Client: My target is a thioesterase domain-containing protein: MPISKTKIPNKMLSQDHFSSWLGIEIISVEIGRVKVGMTIRKEMLNSMGKAHGGISYSLADTAFGFSANTHGKYAVSIETSINHIEALEEGDYITAEAVTDVSKKKVGFNIVEVKRGDQLVALFKGVVYRTSKDWE

My starting minibinder is: MVEFLQSYIDDPRLDARERLYARIILEYYYVAAAAVPEYSDDPGMMESLERFLRRRFLAIMRDYRRRRQ

Predicted starting complex, target first:
């Protein structure tokens, strides 16, 4: 039996030890639109006292994967990249909101906005291939 | 799509952040457009990409301009 599409991200997170270790939480889920959040912790800082760029990437990548899979098929990443716009500090709460093209085509496009409050701090972009395998 | 985003990049009336966002989306357009023929022969894919990126770009610009006020 296929899983409800909007329940896929919670199932993925429940089995995603890396995202759980980072403290990533799901804020909202719609088909093709997933928002997640996390707090920057001291152990995530580089030698300059700013969050490592990999932290923003990891949050955005999680949102990207969750959003891409809400179409009901297993989706695999083809290409991802991130542009860092603002530095992040310990204690900052950041969100990543992934928007995926909702078409049923084999190739899907995704933009993830990483924000601190209403300020855009990074822009993540991804392309997925939608396989024929259904989530169950 | 290129001309649309380039018009923002080249507009001297826009601030550096507005031009940066246009540049970022244009760079993604080239990467995503290159991926389409590798993985799909659907004739509507390029139109879908351009429509998606136009909508996302305009949303990012609106959010920035509202916050800047």
């Amino acid at each position: 039996m296929p899983i409800s599409k909007t329940k896929i991200p919670n199932k993925m997170l429940s089995q995603d030890h890396f995202s759980s270790w980072l403290g990533i939480e799901i804020i909202s889920v719609e088909i093709g639109r997933v928002k997640v959040g996390m707090t920057i912790r001291k152990e995530m800082l580089n030698s300059m006292g700013k969050a490592h760029g990999g932290i923003s990437y990891s949050l955005a990548d999680t949102a990207f994967g969750f959003s891409a899979n809400t179409h009901g098929k297993y989706a695999v990443s083809i290409e991802t990249s991130i542009n860092h716009i603002e530095a992040l500090e310990e204690g900052d709460y950041i969100t990543a909101e992934a928007v995926t093209d909702v078409s049923k085509k084999k190739v899907g496009f995704n933009i993830v906005e990483v924000k601190r409050g209403d300020q855009l701090v990074a822009l993540f972009k991804g392309v997925v291939y939608r396989t024929s395998k259904d989530w169950e | 799509m290129v001309e649309f985003l380039q018009s923002y990049i080249d507009d001297p009336r826009l601030d550096a952040r507005e031009r940066l966002y246009a540049r970022i989306i244009l760079e993604y357009y080239y990467v995503a457009a290159a991926a389409v023929p590798e993985y799909s022969d659907d004739p509507g894919m390029m139109e879908s990409l351009e429509r998606f990126l136009r909508r996302r770009f305009l949303a990012i610009m609106r959010d920035y301009r509202r916050r800047r006020q």

How does it sit?

Consultant: All structures and binding changes here come from computation, not measurement. The binder's second and third helices lie across the target's strands. Binder Y28 and F52 cover a largely hydrophobic patch around target F109 and I111, with salt bridges around it.

Client: The first candidate is L20->R + M45->Q. L20 has no stable contact, while M45 rests against target K105, V107 and F109.

Consultant: The predicted effect is positive, making this the baseline. R20 hydrogen-bonds to the target backbone at H84, and Q45 does so at K106 and V107 while leaving F109. Either polar side chain may help by satisfying exposed backbone groups.

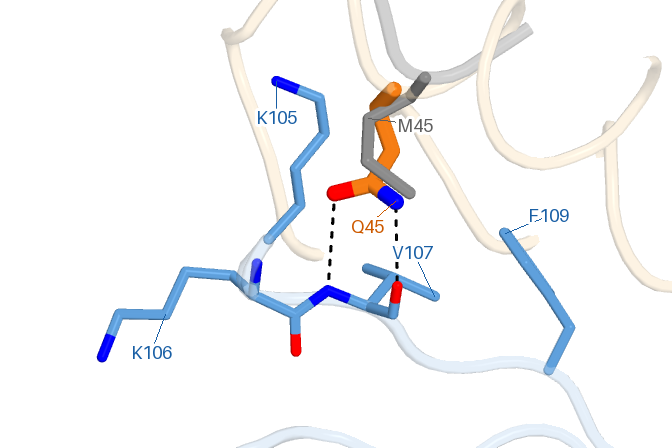
M45->Q beside target K105, K106, V107 and F109, with the old side chain gray, the new one orange and target residues blue. Here and below, any dashes link polar atoms that lie close in one sampled model; the discussion ignores those that don't recur across predictions.

Client: What about R20->S + Q45->Y, replacing both of those backbone partners?

Consultant: That brings a large predicted loss. S20 makes no lasting contact, and Y45 lies against target V107 and F109 without hydrogen bonds. Aromatic packing apparently cannot replace the backbone bonds. Mutations are kept only when a candidate beats the baseline.

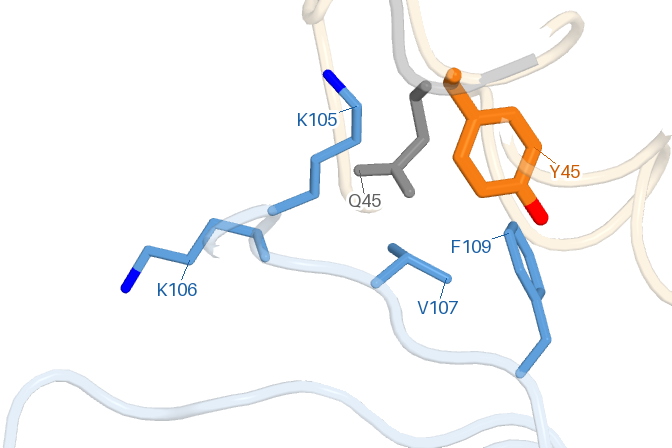
Q45->Y beside target K105, K106, V107 and F109.

Client: And R17->V + Y39->V? R17 touches target I85 and pairs with E86; Y39 meets I78 and Y129.

Consultant: This is expected to reduce affinity. V39 keeps its partners and adds target V107, but V17 disengages. The missing salt bridge is a plausible cause, though both side chains shrink.

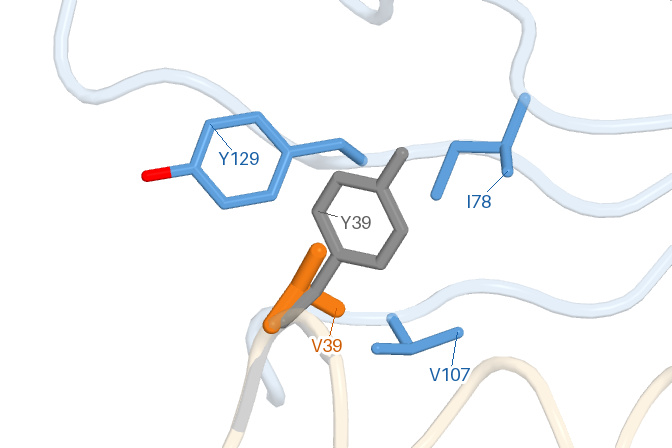
Y39->V among target I78, V107 and Y129.

Client: How does A32->G + R67->P fare? A32 touches target F109, and R67 bonds to the backbone of D118.

Consultant: The modelled interaction gets weaker. G32 only grazes F109 and P67 loses D118, although binder R68 takes over there. Glycine and proline may also destabilize their helices.

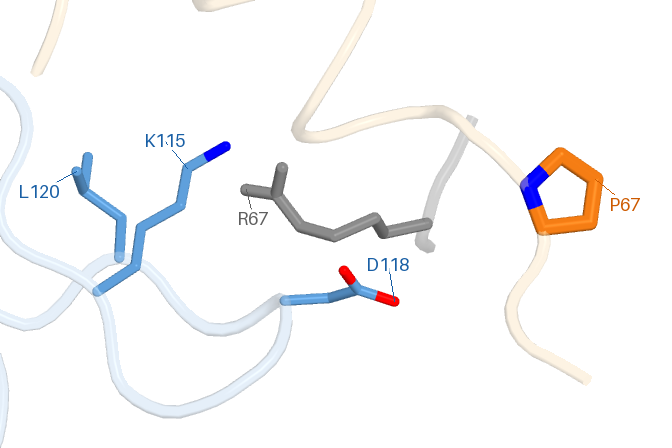
R67->P near target K115, D118 and L120.

Client: Consider Y28->L + G44->D. Y28 contacts target I111 and K125 through V127, bonding to the backbone of N110 and G126. G44 just brushes K105.

Consultant: The predicted effect is strongly negative. No reliable binding arrangement emerges, so new contacts are unknown. Losing the central ring is a reasonable suspect, but D44 could contribute.

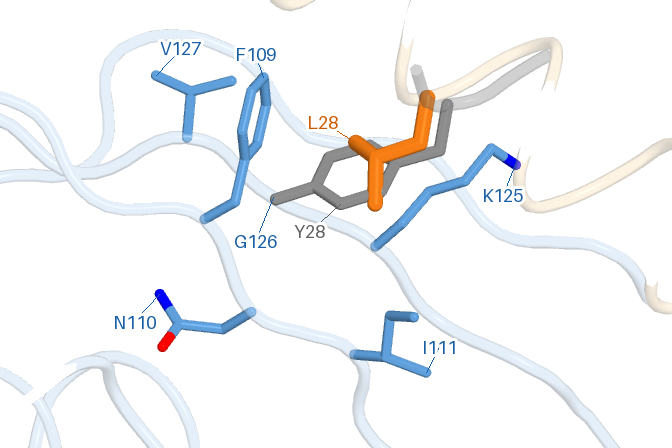
Y28->L with target N110, I111, G126 and V127.

Client: What of R17->W + D42->I + L53->Y? R17 and D42 form salt bridges with target E86 and K105, and L53 skims I111.

Consultant: It is predicted to diminish binding sharply, and the binder's placement is uncertain. Trading both bridging charges for greasy bulk might explain it.

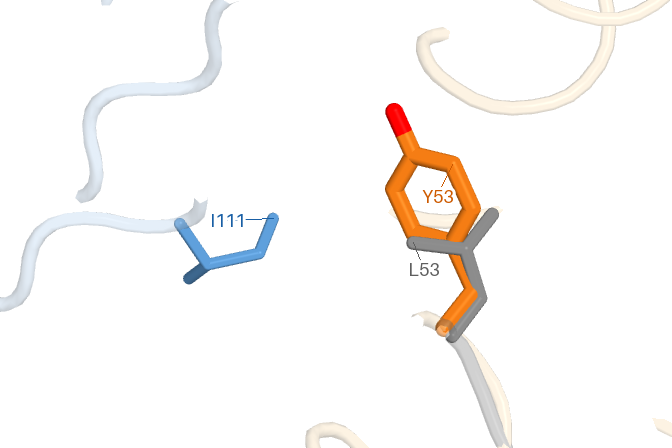
L53->Y near target I111, with the variant laid onto the baseline's pose.

Client: And Q45->W + L49->V + F52->S? Q45 bonds to target backbone, L49 touches target F109, and F52 spans V99 through D101 and F109 through I111.

Consultant: The modelled interaction gets much weaker. The binder shifts: W45 reaches target V102 and K104, V49 scarcely meets V102, and S52 bonds to D101. Losing phenylalanine's broad hydrophobic cover probably helps unseat it.

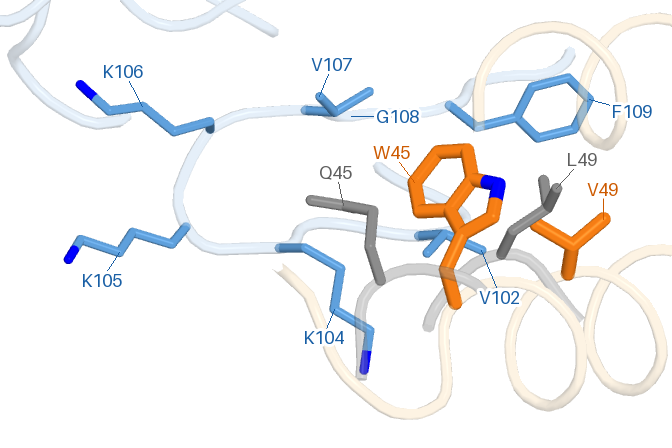
Q45->W + L49->V near target V102, K104, V107 and F109.

Client: What happens with Y28->F + V31->T? Y28 bonds to target N110 and G126, while V31 leans on E79.

Consultant: A predicted gain, so both join the baseline. F28 keeps the ring's packing without the hydrogen bonds, and T31 hardly touches E79. The contacts don't explain the gain, but suggest the hydroxyl is dispensable.

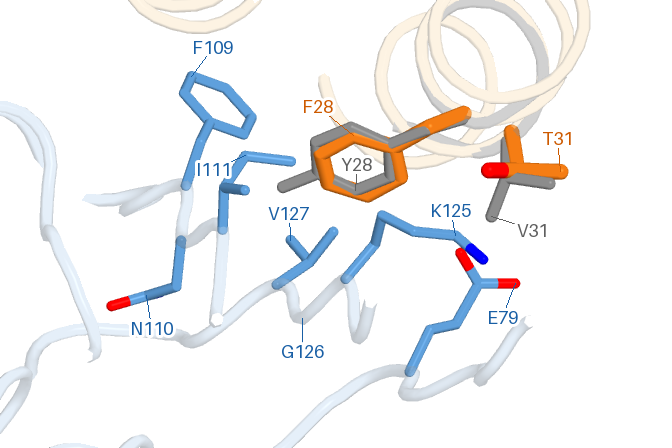
Y28->F + V31->T with target E79, N110, I111 and G126.

Client: Then F28->Y + L49->R? F28 sits against target I111 and K125 through V127, and L49 against F109.

Consultant: This is expected to reduce affinity greatly. Y28 regains its bonds and R49 still meets F109, but binder V36, Y39 and L53 each lose a hydrophobic contact. Charge beside F109 is probably costly, though the reversal at 28 may matter too.

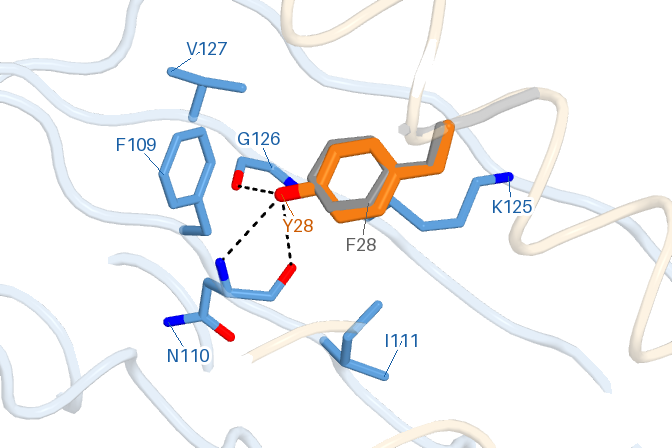
F28->Y with target N110, I111, G126 and V127.

Client: How about A35->K + R56->F? A35 grazes target E79. R56 lies on V99 and I111 and pairs with E113, near the target's positive R33.

Consultant: The predicted loss is large. K35 reaches E79, while F56 retains only I111. Losing the E113 bridge may outweigh any relief from repulsion by R33.

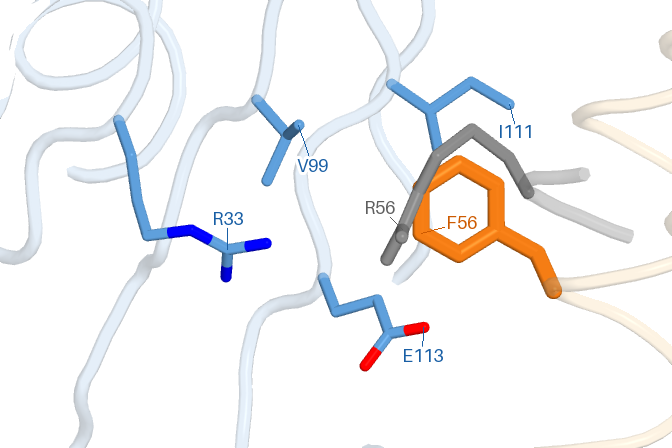
R56->F among target R33, V99, I111 and E113.

Client: And Y39->M + D42->E + R55->F? Y39 contacts target I78 and Y129, D42 pairs with K105, and R55 has no regular partner.

Consultant: The predicted effect is negative. M39 keeps both partners, E42 swaps the salt bridge for a backbone bond to target K106, and F55 stays unengaged. The lost bridge or an exposed hydrophobic ring could be responsible.

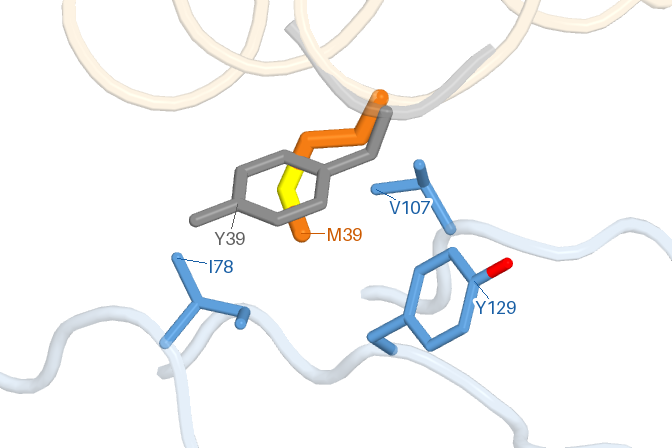
Y39->M among target I78, V107 and Y129.

Client: Take A35->L + P37->D + S48->D. A35 scarcely reaches target E79, P37 has no stable contact, and S48 touches K105.

Consultant: This is predicted to boost binding and becomes the baseline. L35 nestles against target I78, E79 and V127; D48 touches S103 and forms a salt bridge with K105; D37 remains free. Filled space and complementary charge may both help.

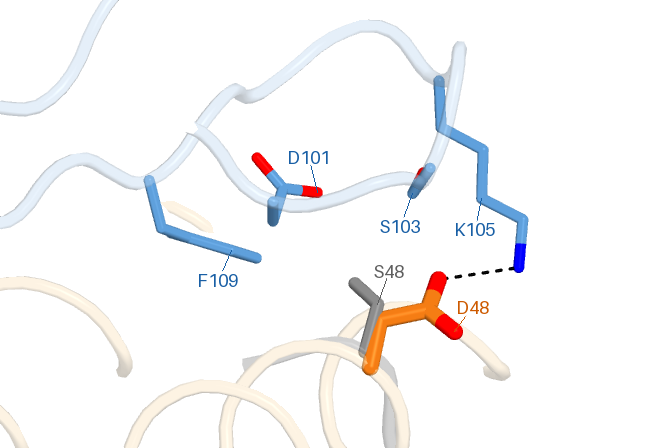
S48->D near target D101, S103 and K105.

Client: What about R20->Y + Q45->I + D48->E? R20 and Q45 bond to target backbone at H84 and V107, and D48 pairs with K105.

Consultant: The modelled interaction weakens. Y20 bonds to target N83 instead, I45 offers only packing, and E48 leaves K105 and approaches negative D101. Reach seems to matter alongside charge, though the lost backbone bonds could also explain it.

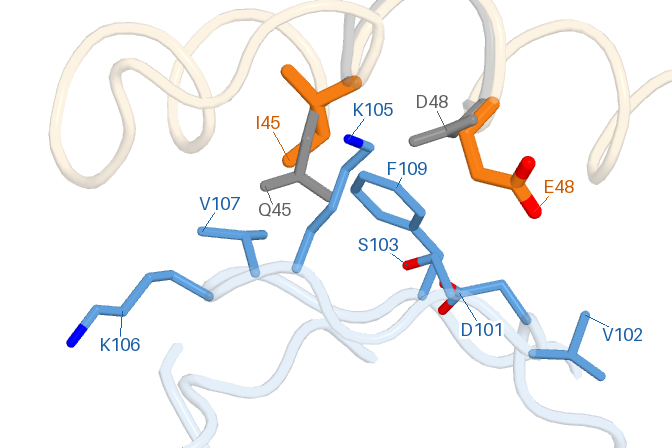
Q45->I + D48->E near target D101, S103, K105 and V107.

Client: And D42->L + L49->A, where the old residues meet target K105 and F109 respectively?

Consultant: That gives a predicted loss. Both still touch their partners, but L42 cannot form a salt bridge, and alanine presumably covers less of F109.

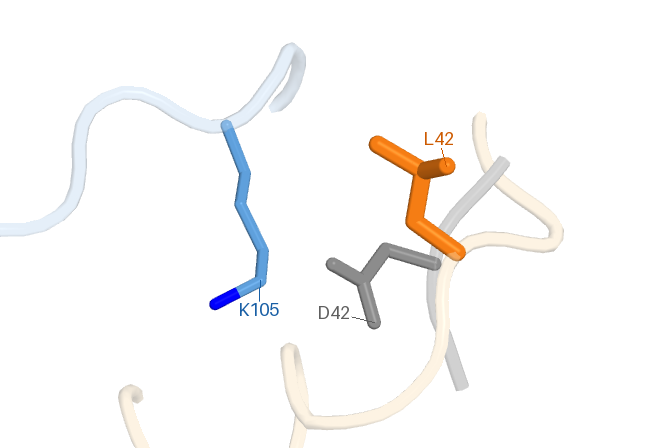
D42->L beside target K105.

Client: How does L49->K + L53->Y + R56->K compare? L49 touches target F109, L53 touches I111, and R56 meets V99, I111 and E113.

Consultant: It is expected to reduce affinity substantially. K49 and Y53 both contact F109, and K56 keeps the bridge but loses V99. Binder F28 slips off target G126 and V127, suggesting that added charge or bulk disturbs the central packing.

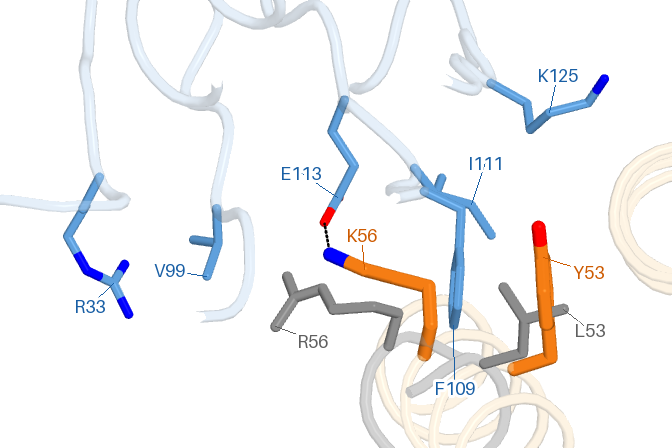
R56->K + L53->Y among target V99, F109, I111 and E113.

Client: What of D48->N + L49->Y + R56->D? D48 and R56 bridge to target K105 and E113, while L49 covers F109.

Consultant: The predicted effect is strongly negative, with no dependable placement to inspect. Both bridges presumably vanish, and D56 might repel E113.

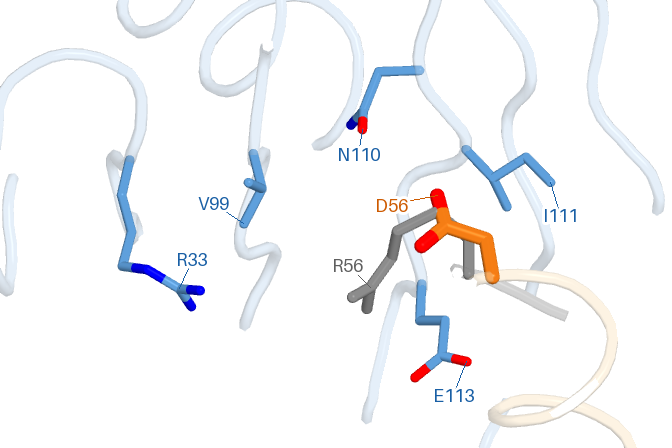
R56->D with target R33, V99, I111 and E113.

Client: Consider R17->E + Q45->D + I60->S. R17 pairs with target E86, Q45 bonds to V107, and I60 rests on E113 and L123.

Consultant: The modelled interaction gets far weaker. E17 disengages, perhaps repelled by E86. D45 pairs with target K105, but binder D48 loses its packing there. S60 bonds to E113 and leaves L123. The new polar contacts apparently cannot compensate.

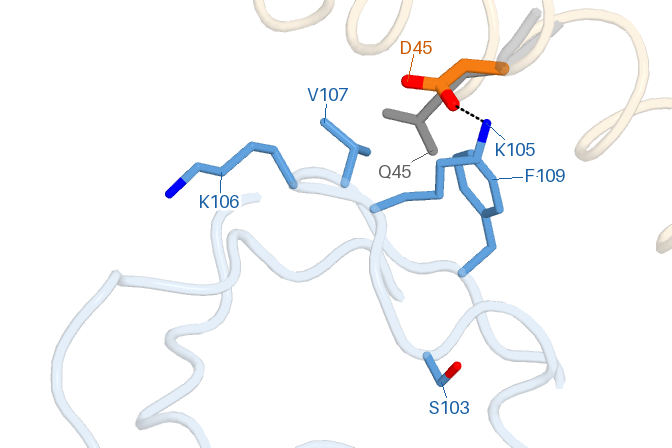
Q45->D near target S103, K105 and V107.

Client: And D42->E + I60->P? D42 pairs with target K105, and I60 lies against E113 and L123.

Consultant: This is predicted to diminish binding markedly. E42 again trades its bridge for the backbone of target K106, and P60 only brushes E113. Proline likely distorts the third helix as well as removing packing.

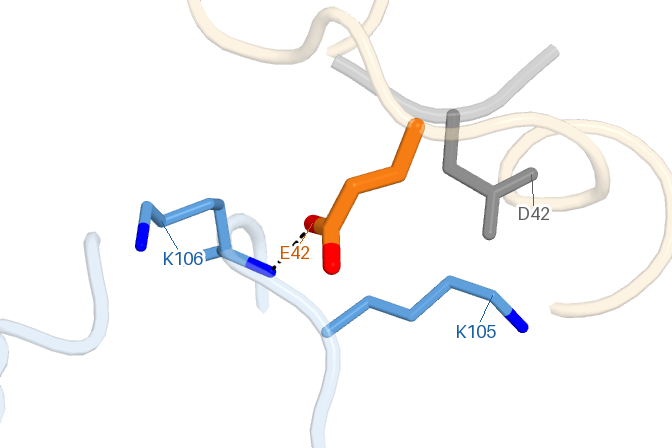
D42->E beside target K105 and K106.

Client: Which design comes out best?

Consultant: The one carrying L20->R + Y28->F + V31->T + A35->L + P37->D + M45->Q + S48->D. It has a confidently modelled interface and a large predicted gain over the start: MVEFLQSYIDDPRLDARERRYARIILEFYYTAAALVDEYSDDPGQMEDLERFLRRRFLAIMRDYRRRRQ

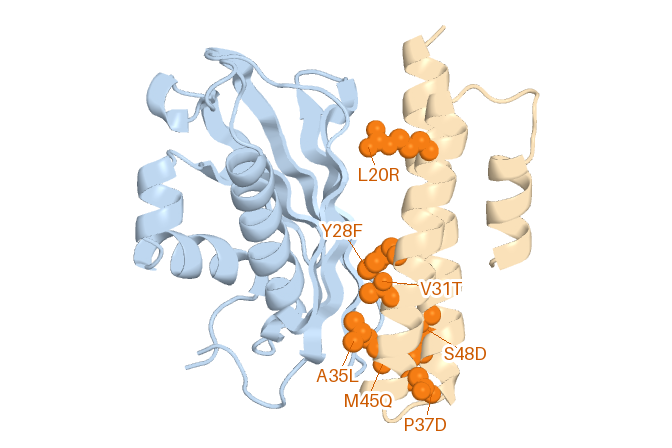
The whole final complex, target pale blue and binder pale orange, with side chains that differ from the start as orange spheres.

Client: So what does this target want from a binder?

Consultant: The predictions favor a hydrophobic center: aromatic binder F28 and F52, supported by aliphatic L35, L49, L53 and I60, over target F109, I111, L123 and V127. Around it, they favor backbone hydrogen bonds from binder R20 and Q45, arginines at 17 and 56 facing target E86 and E113, and short acidic side chains at 42 and 48 beside target K105.

They disfavor positive charge at binder position 49, losing the central rings, breaking those salt bridges, and putting glycine or proline at helical contact sites. Since the mutations come in groups, each position's preference remains an inference.